Mutating a nanobody against bacterial 5-hydroxyisourate hydrolase

Target, 5-hydroxyisourate hydrolase: MKTKNFFIVLMLAIASVSFAQEAKYQLSSHILDITKGEPAPNVKISLSKQDLKGKWTLIDEKITDANGRIPDFLKETKEGNHNGIYKLTYFTEPYFTKLNQTSFYPFIEVVFEIKDGKHYHVPITLSAFGYATYRGN

Starting nanobody, numbered sequentially and not by an antibody scheme: EVQLVESGGGLVQAGGSLRLSCAASGSISSALIVGWYRQAPGKQRVVVASIRIGGSTEYSNSVKGRFTISRDNAKNTVYLQMNSLKPEDTAVYYCWLYFGDGRSYWGQGTQVTVSS

Backbone model:
């Protein structure tokens, strides 16, 4: 009897902690320096949304962490959705300048569309003269 | 966590061949990019070859036409076939995996020494 009561309390506590820790963001990004096989920290990334007239409005701007990540674009709310056309701008030139490298790119823009409530991971892999992007997990 | 163990390194004469293997402790089938990197004495570690989940490959200019990367997802193993080896290929070679969520993993490295 006591062990069953302990399991019930533990299950509720786990559920509460899991729910509270899942404050959700619908969009994340990451920068990999593929030449070095290492994340690119301290890179500014801006997020803009396109309106119905095709104009871009800046909605967020953050800096990659030590792991090259920004996990927290587009905080989910109970009101509405984030559907629309977005642009991430990766301000990569200062990163290469600190490495004493000259990049072909002054910055990189990636345009994509959010059409549902699923999570979107939009990273880039990066070298001084090339990049690739894809929808990740 | 995925652990990577390289093997197949050693001493070889210039013009020779070696095949490096990298055994992963977990599935590599969802790894977005698999790569081989090398670090020569006094130099930074740099990419030698990579292969993406869709099969496309990229090589550094110094090894293009001589080295071939491949991945065997069923065996959780990555390979680097190194032909026409040169003394300049002497380095510690590292296996590397990159997952689309930002996770990456390095092997411990295997020494390749090419004598003239």
């Amino acid at each position: 009897m006591k062990t069953k009561n302990f399991f019930i309390v533990l299950m509720l506590a786990i559920a509460s902690v899991s729910f509270a820790q899942e404050a959700k963001y619908q969009l994340s990004s990451h920068i990999l320096d593929i030449t070095k096989g290492e994340p690119a920290p301290n890179v500014k990334i801006s997020l803009s949304k396109q309106d119905l007239k095709g104009k871009w409005t800046l909605i967020d701007e953050k800096i990659t962490d030590a792991n090259g990540r920004i996990p927290d674009f587009l905080k989910e709310t109970k009101e509405g959705n984030h559907n629309g056309i977005y642009k991430l701008t990766y301000f990569t030139e200062p990163y290469f300048t600190k490495l004493n490298q000259t990049s072909f790119y002054p910055f990189i823009e990636v345009v994509f569309e959010i059409k549902d409530g699923k999570h979107y991971h939009v990273p880039i892999t990066l070298s001084a003269f090339g990049y690739a992007t894809y929808r990740g997990n | 966590e995925v652990q990577l163990v390289e093997s197949g390194g050693g001493l070889v004469q210039a013009g020779g061949s070696l095949r490096l293997s990298c055994a992963a402790s977990g599935s590599i089938s969802s790894a977005l990019i698999v790569g081989w990197y090398r670090q020569a004495p006094g130099k930074q570690r740099v990419v030698v070859a990579s292969i993406r989940i869709g099969g496309s490959t990229e090589y550094s200019n110094s090894v293009k036409g001589r080295f071939t990367i491949s991945r065997d997802n069923a065996k959780n193993t990555v390979y680097l076939q190194m032909n026409s080896l040169k003394p300049e290929d002497t380095a510690v070679y590292y296996c590397w995996l990159y997952f689309g969520d930002g996770r990456s993993y390095w092997g411990q490295g295997t020494q390749v020494t090419v004598s003239s």

Every structure and effect on binding here is a computed estimate, and none has been measured.

Mutant 1. What does p.Ser50Asp do in the nanobody's CDR2? Prediction: It ranks far lower than the starting design. Binder Ser50 only grazes target Ile34, and with aspartate there, no reliable binding arrangement emerges. A likely reason is that a charged group must shed water beside a hydrophobic side chain that offers nothing in return.

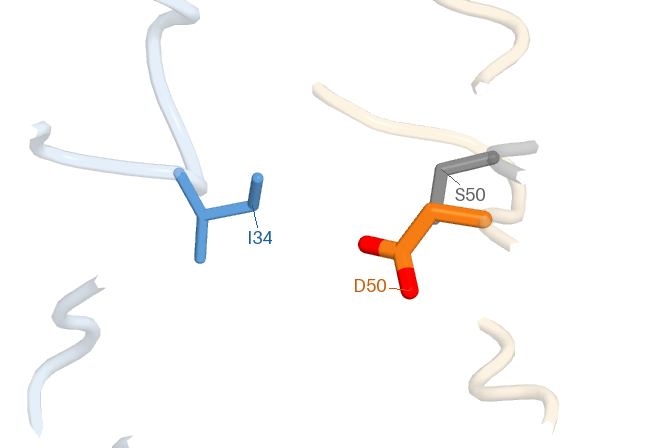
Close-up of p.Ser50Asp, with the old side chain in gray, the new one in orange and target Ile34 in blue. Here and below, any dashes link polar atoms that lie close in one sampled model; some don't hold up in repeat predictions, and the text doesn't count them.

Mutant 2. How does the starting design respond to p.Tyr98Lys in CDR3? Prediction: Predicted affinity falls sharply. Binder Tyr98 lies against target His30 and Leu32 and hydrogen bonds to target His30 and Tyr134. The lysine mutant cannot be placed with confidence, which suggests that a flexible, charged chain is a poor substitute for the broad ring and its hydroxyl.

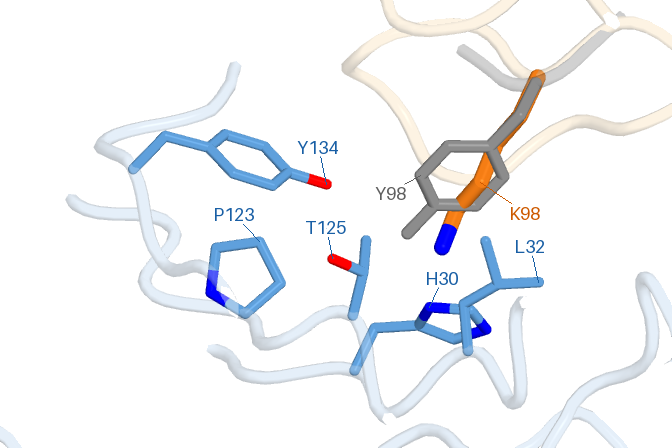
The p.Tyr98Lys mutant laid onto the earlier pose, with target His30, Leu32 and Tyr134.

Mutant 3. What about p.Tyr98Asn at the same position? Prediction: This mutant ranks far lower than the starting design, and its position on the target is uncertain. Asparagine is neutral and can hydrogen bond, so charge alone is unlikely to explain the losses here. Tyrosine's reach and flat packing surface probably matter.

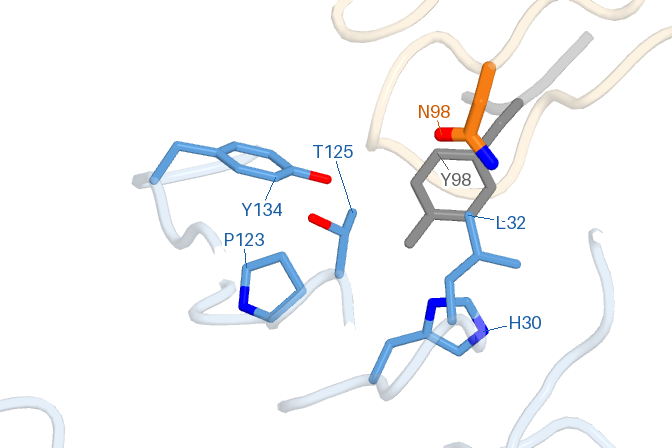
The p.Tyr98Asn mutation among target His30, Leu32, Pro123, Thr125 and Tyr134.

Mutant 4. What follows from placing a positive charge in CDR2 with p.Ser50Lys? Prediction: There is a large fall in predicted affinity from the starting design. The serine's light touch on target Ile34 gives way to a complex with no dependable geometry. Since both charges fare badly and both replacements are larger than serine, this spot may need something small and neutral.

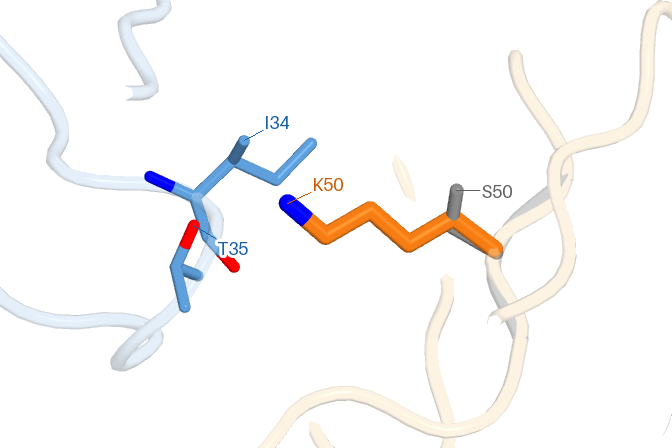
The p.Ser50Lys mutant superimposed on the earlier pose, beside target Ile34 and Thr35.

Mutant 5. How does p.Ile33Phe/p.Trp96His, spanning CDR1 and CDR3, compare? Prediction: It ranks lower than the starting design. Binder Phe33 rests against target Leu32 and Ile34, which isoleucine only brushes. Binder His96 keeps tryptophan's packing with target Leu32 and Gly37 but loses the hydrogen bond to that glycine's backbone. Elsewhere, the binder gains packing with target Thr125, Ala132 and Tyr134, while its Tyr98 stops hydrogen bonding to target Tyr134. The added packing may not repay the loss of tryptophan, though the two mutations cannot be judged separately.

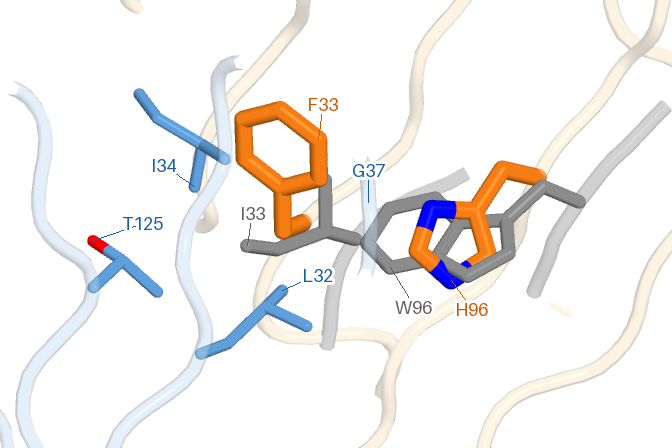
The p.Ile33Phe/p.Trp96His pair with target Leu32, Ile34, Gly37 and Thr125.

Mutant 6. What happens when two CDR3 glycines gain side chains in p.Gly100Glu/p.Gly102Phe? Prediction: The ranking is about unchanged, and the starting design stays the best design so far. Binder Glu100 trades glycine's backbone hydrogen bond to target His121 for packing and hydrogen bonds with target Asn137. Binder Phe102 covers target Ser29, His30, Arg69, His121 and Pro123 and bonds to that arginine through its backbone, whereas glycine hardly meets the target. Binder Tyr98 loses its hydrogen bond to target Tyr134. A broader contact surface need not mean higher predicted affinity.

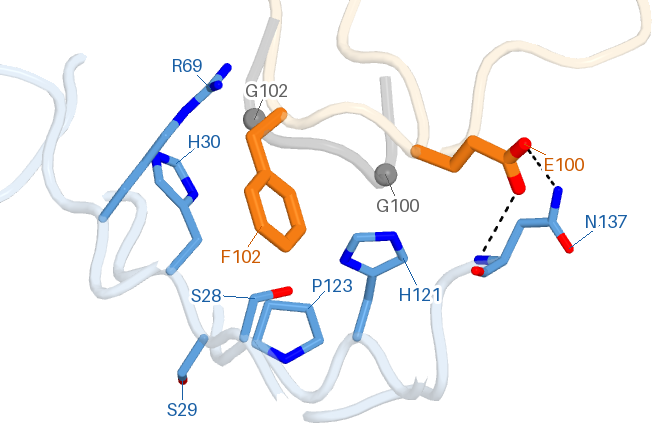
The p.Gly100Glu/p.Gly102Phe pair with target residues including His30, Arg69, His121 and Asn137.

Mutant 7. What is the effect of two prolines in CDR3, p.Tyr98Pro/p.Gly100Pro? Prediction: Predicted affinity falls far below that of the starting design, and no trustworthy placement is found. The mutant gives up both the tyrosine ring and the glycine whose backbone bonds to target His121. Proline restricts the backbone and may distort the loop, but earlier mutants suggest that losing the tyrosine could be enough.

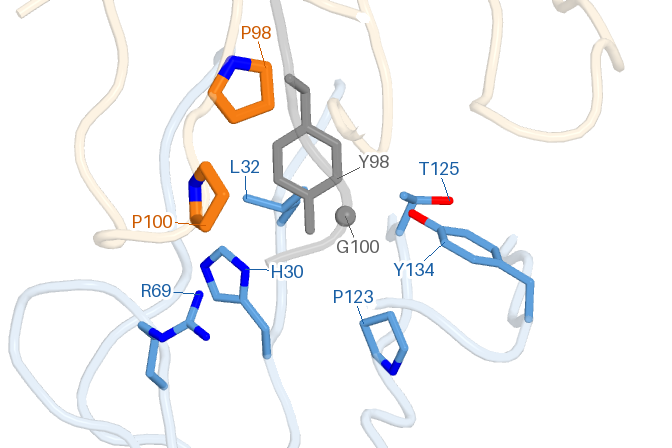
The p.Tyr98Pro/p.Gly100Pro pair near target His30, Leu32, Arg69 and Tyr134.

Mutant 8. What does shortening a CDR1 side chain with p.Leu32Ala do? Prediction: Predicted affinity holds roughly level with the starting design, and the mutation is not kept. Binder Ala32 still meets target Tyr134, so leucine's extra bulk seems dispensable. The hydrogen bond from binder Tyr98 to that same target tyrosine disappears without evident net cost.

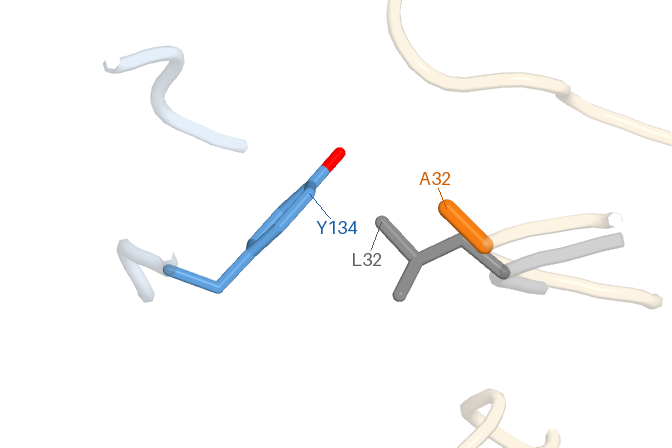
The binder's p.Leu32Ala mutation beside target Tyr134.

Mutant 9. Where does the CDR3 pair p.Phe99Tyr/p.Gly100Asp land? Prediction: It ranks higher than the starting design and becomes the best design so far. Binder Asp100 hydrogen bonds to target Asn137, replacing glycine's backbone bond to target His121. Neither phenylalanine nor tyrosine at binder position 99 makes a lasting target contact. The aspartate is thus the more visible explanation, although an effect of the tyrosine on loop shape cannot be excluded.

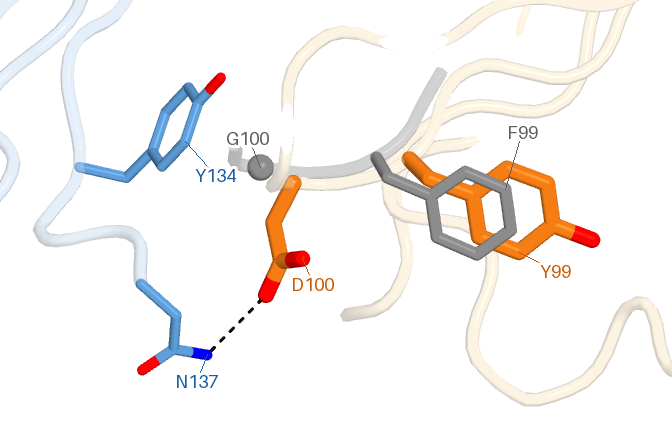
The p.Phe99Tyr/p.Gly100Asp pair with target Tyr134 and Asn137.

Mutant 10. What comes of adding p.Arg52Phe/p.Gly102Ser to mutant 9? Prediction: Predicted affinity rises greatly, and both mutations are carried forward. In CDR2, binder Phe52 packs against target Ile34 in place of arginine's hydrogen bond to target Thr125. In CDR3, binder Ser102 turns a glancing contact into packing with target His30 and a hydrogen bond to target His121. Binder Asp100 adds a bond between its backbone and that of target Asn137, while binder Tyr98 leaves target His30 and settles against target Thr125. Pairing a ring with a hydrophobic residue and a hydroxyl with a histidine plausibly helps, but each mutation's share is unknown.

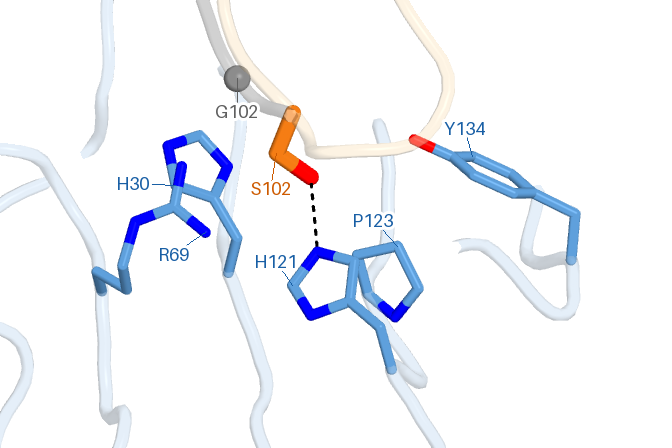
The p.Gly102Ser mutation with target His30, Arg69, His121, Pro123 and Tyr134.

Mutant 11. How does p.Tyr98Gly fare in this new setting? Prediction: It ranks far lower than mutant 10. Glycine keeps none of the tyrosine's contacts with target Leu32, Thr125 and Tyr134, and the nanobody shifts. Binder Trp96 moves from target Gly37 to target Ile34, and binder Asp100 loses its backbone bond with target Asn137. New contacts, including a hydrogen bond from binder Glu58 to target Ser127, do not compensate. The ring appears to hold its neighbors in register.

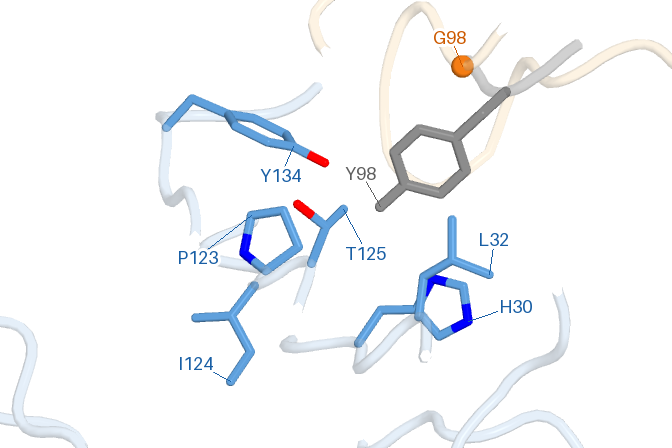
The p.Tyr98Gly mutation with target residues including His30, Leu32, Thr125 and Tyr134.

Mutant 12. What if mutant 10 receives p.Leu32Asn/p.Ser102Pro? Prediction: A steep fall in predicted affinity follows. Binder Asn32 still touches target Tyr134, but binder Pro102 leans on target Arg69 and lacks serine's contacts with target His30 and His121. Despite some gains elsewhere, binder Trp96 and Asp100 lose their bonds to the target backbone. The proline may be reshaping CDR3, though the asparagine could also contribute.

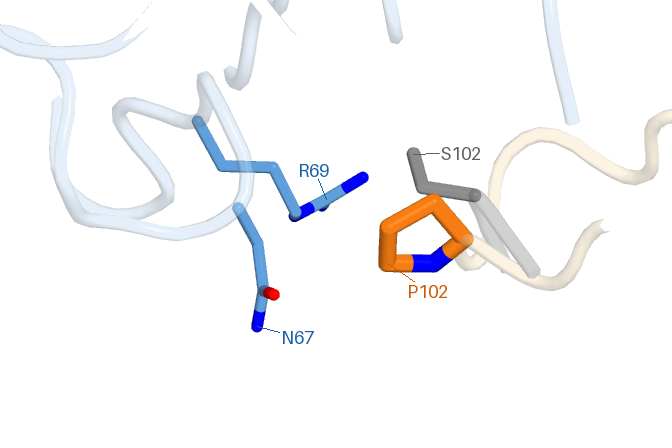
The p.Ser102Pro mutation near target Asn67 and Arg69, with the old binder laid onto the new pose.

Mutant 13. How does p.Ile33Lys/p.Phe52Tyr affect the best design so far? Prediction: The mutant ranks far lower and has no convincing bound arrangement. Before the change, binder Ile33 skims target Ile34 and Thr125, and binder Phe52 lies against that same target isoleucine. Bringing a charge and a hydroxyl to this hydrophobic contact is probably unfavorable, but either mutation or both could be responsible.

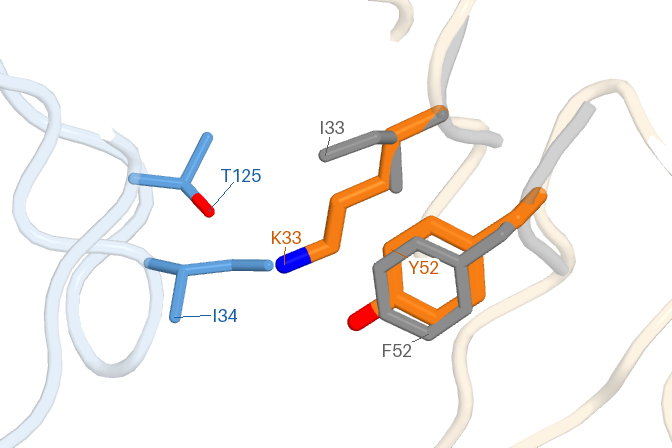
The p.Ile33Lys/p.Phe52Tyr mutant laid onto the earlier pose, with target Ile34 and Thr125.

Mutant 14. What does a positive charge in CDR1, p.Leu32Arg, do to mutant 10? Prediction: Predicted affinity rises, making this the best design so far. Binder Arg32 packs against target Tyr134 as leucine does. Binder Asp100 loses its packing and a hydrogen bond with target Asn137, although the bond between their backbones remains. Arginine can interact favorably with an aromatic ring, but the contacts themselves do not explain the gain.

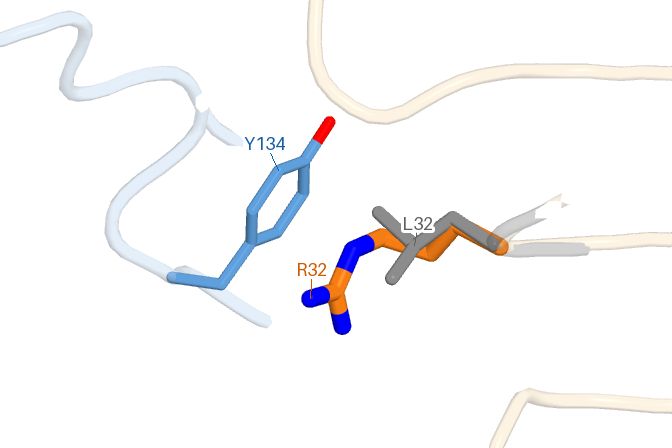
The binder's p.Leu32Arg mutation next to target Tyr134.

Mutant 15. What is the result of p.Tyr98Gly/p.Asp100Glu? Prediction: Against mutant 14 it ranks far lower, and how it would sit on the target is unclear. In mutant 14, binder Tyr98 spans target Leu32, Thr125 and Tyr134, while binder Asp100 lies along target Tyr134 and Gly136 and bonds to target Asn137. Removing the ring is already very costly alone, so this result says little about glutamate except that it offers no rescue.

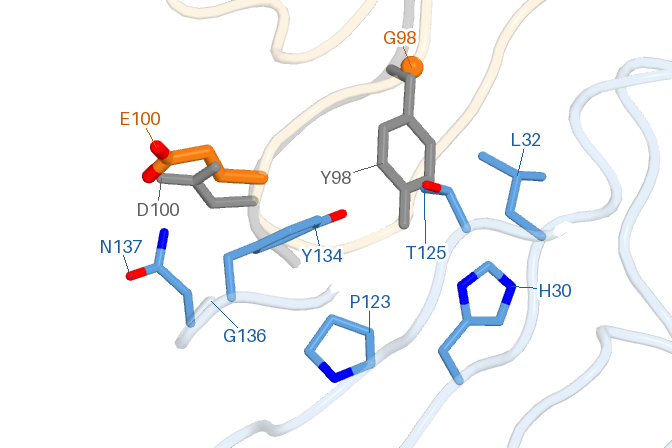
The p.Tyr98Gly/p.Asp100Glu pair with target residues including Leu32, Thr125, Tyr134, Gly136 and Asn137.

Mutant 16. How does p.Arg32Ile/p.Asp101Trp compare with mutant 14? Prediction: Predicted affinity falls by a wide margin. Binder Ile32 keeps contact with target Tyr134. Binder Trp101 presses against target His30 and Arg69, replacing aspartate's backbone hydrogen bond to that arginine. Binder Trp96 loses its bond to target Gly37, and binder Tyr98 exchanges packing with target Thr125 and Tyr134 for a hydrogen bond to target His30. The bulky ring may displace CDR3, and losing the binder's arginine may add to the cost.

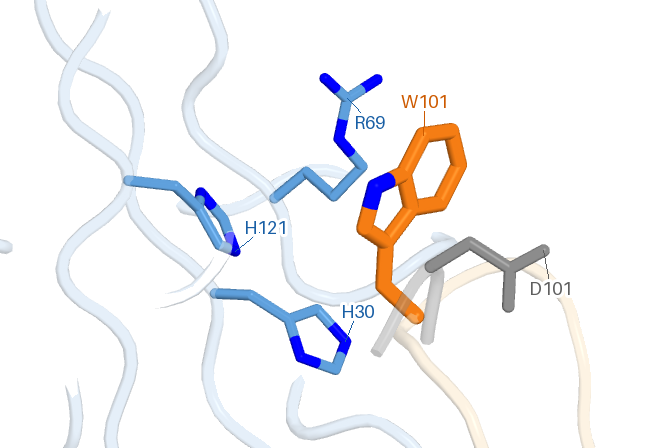
The p.Asp101Trp mutation by target His30, Arg69 and His121, with the old binder laid onto the new pose.

Mutant 17. What happens with p.Trp96Asn/p.Asp100Thr in CDR3? Prediction: This pair ranks far lower than mutant 14. Neither new residue holds a steady target contact, and the nanobody adopts a different pose. Gone are the tryptophan's contacts with target Leu32 and Gly37 and the aspartate's with target Tyr134, Gly136 and Asn137. Releasing both regions together probably unseats the loop, though their separate costs are unknown.

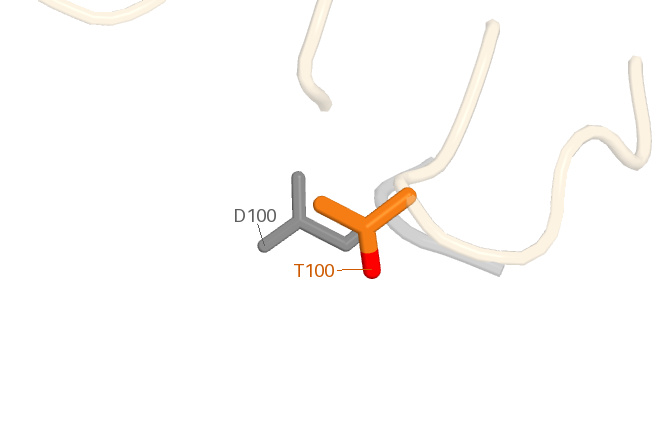
The p.Asp100Thr mutation, with the old binder superimposed on the new pose.

Mutant 18. What does p.Ser102Phe do on its own? Prediction: Relative to mutant 14, predicted affinity falls heavily. Binder Phe102 packs against target His30, Arg69 and Pro123 but cannot make serine's hydrogen bond to target His121. Binder Tyr98 also gives up target Thr125 and Tyr134 for target His30. Phenylalanine is tolerated in place of glycine in mutant 6, alongside another mutation, so the fall here probably reflects the loss of what serine provides.

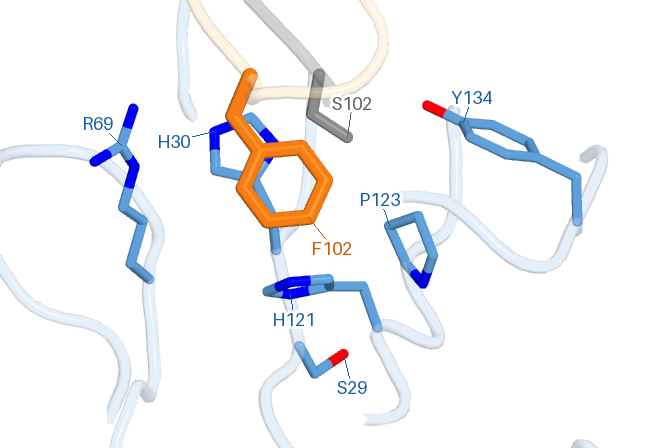
The p.Ser102Phe mutation with target residues including His30, Arg69, His121 and Pro123.

The best design overall is mutant 14, which carries p.Leu32Arg/p.Arg52Phe/p.Phe99Tyr/p.Gly100Asp/p.Gly102Ser. It ranks far higher than the starting design, and its interface is predicted with confidence.

Final nanobody: EVQLVESGGGLVQAGGSLRLSCAASGSISSARIVGWYRQAPGKQRVVVASIFIGGSTEYSNSVKGRFTISRDNAKNTVYLQMNSLKPEDTAVYYCWLYYDDSRSYWGQGTQVTVSS

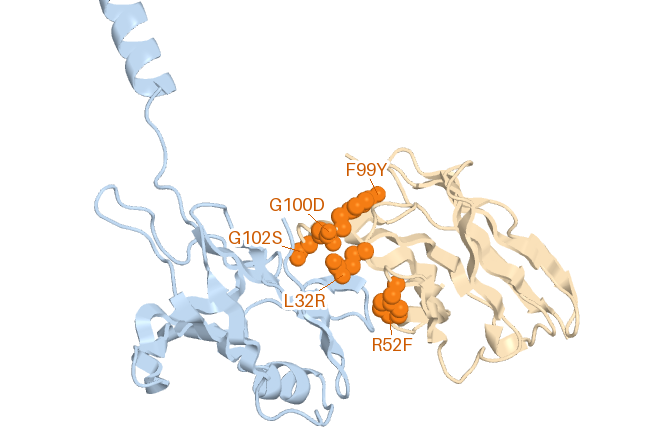
The whole final complex, with the target in pale blue, the binder in pale orange and the side chains that differ from the start as orange spheres.

What does this target want from a binder? The predictions favor an aromatic core in CDR3. Binder Tyr98, against target Leu32, Thr125 and Tyr134, has the strongest support, since every mutant replacing it ranks far lower. Binder Trp96 covers target Leu32 and Gly37 and also appears important, although it is only changed in pairs. Beside this core, the nanobody's framework residues Tyr37, Val47 and Trp106 hold the target stretch from Ile34 to Gly37, contacts that no mutation tests directly.

Around target Ile34, the predictions favor uncharged binder residues: hydrophobic Ile33 and Phe52, and a small Ser50. They also favor a small hydrogen-bonding side chain at binder position 102, facing target His121, and arginine at binder position 32, against target Tyr134. Binder Asp100 and Asp101 make backbone bonds to target Asn137 and Arg69 respectively, though the evidence for those side chains, as for binder Tyr99, comes only from paired mutations.

The predictions argue against adding charge near target Ile34, removing the core rings, or replacing binder Ser102 with something bulky or rigid. Extra packing alone is a poor guide, because several mutants gain it while disturbing binder Trp96 or Tyr98, and rank lower.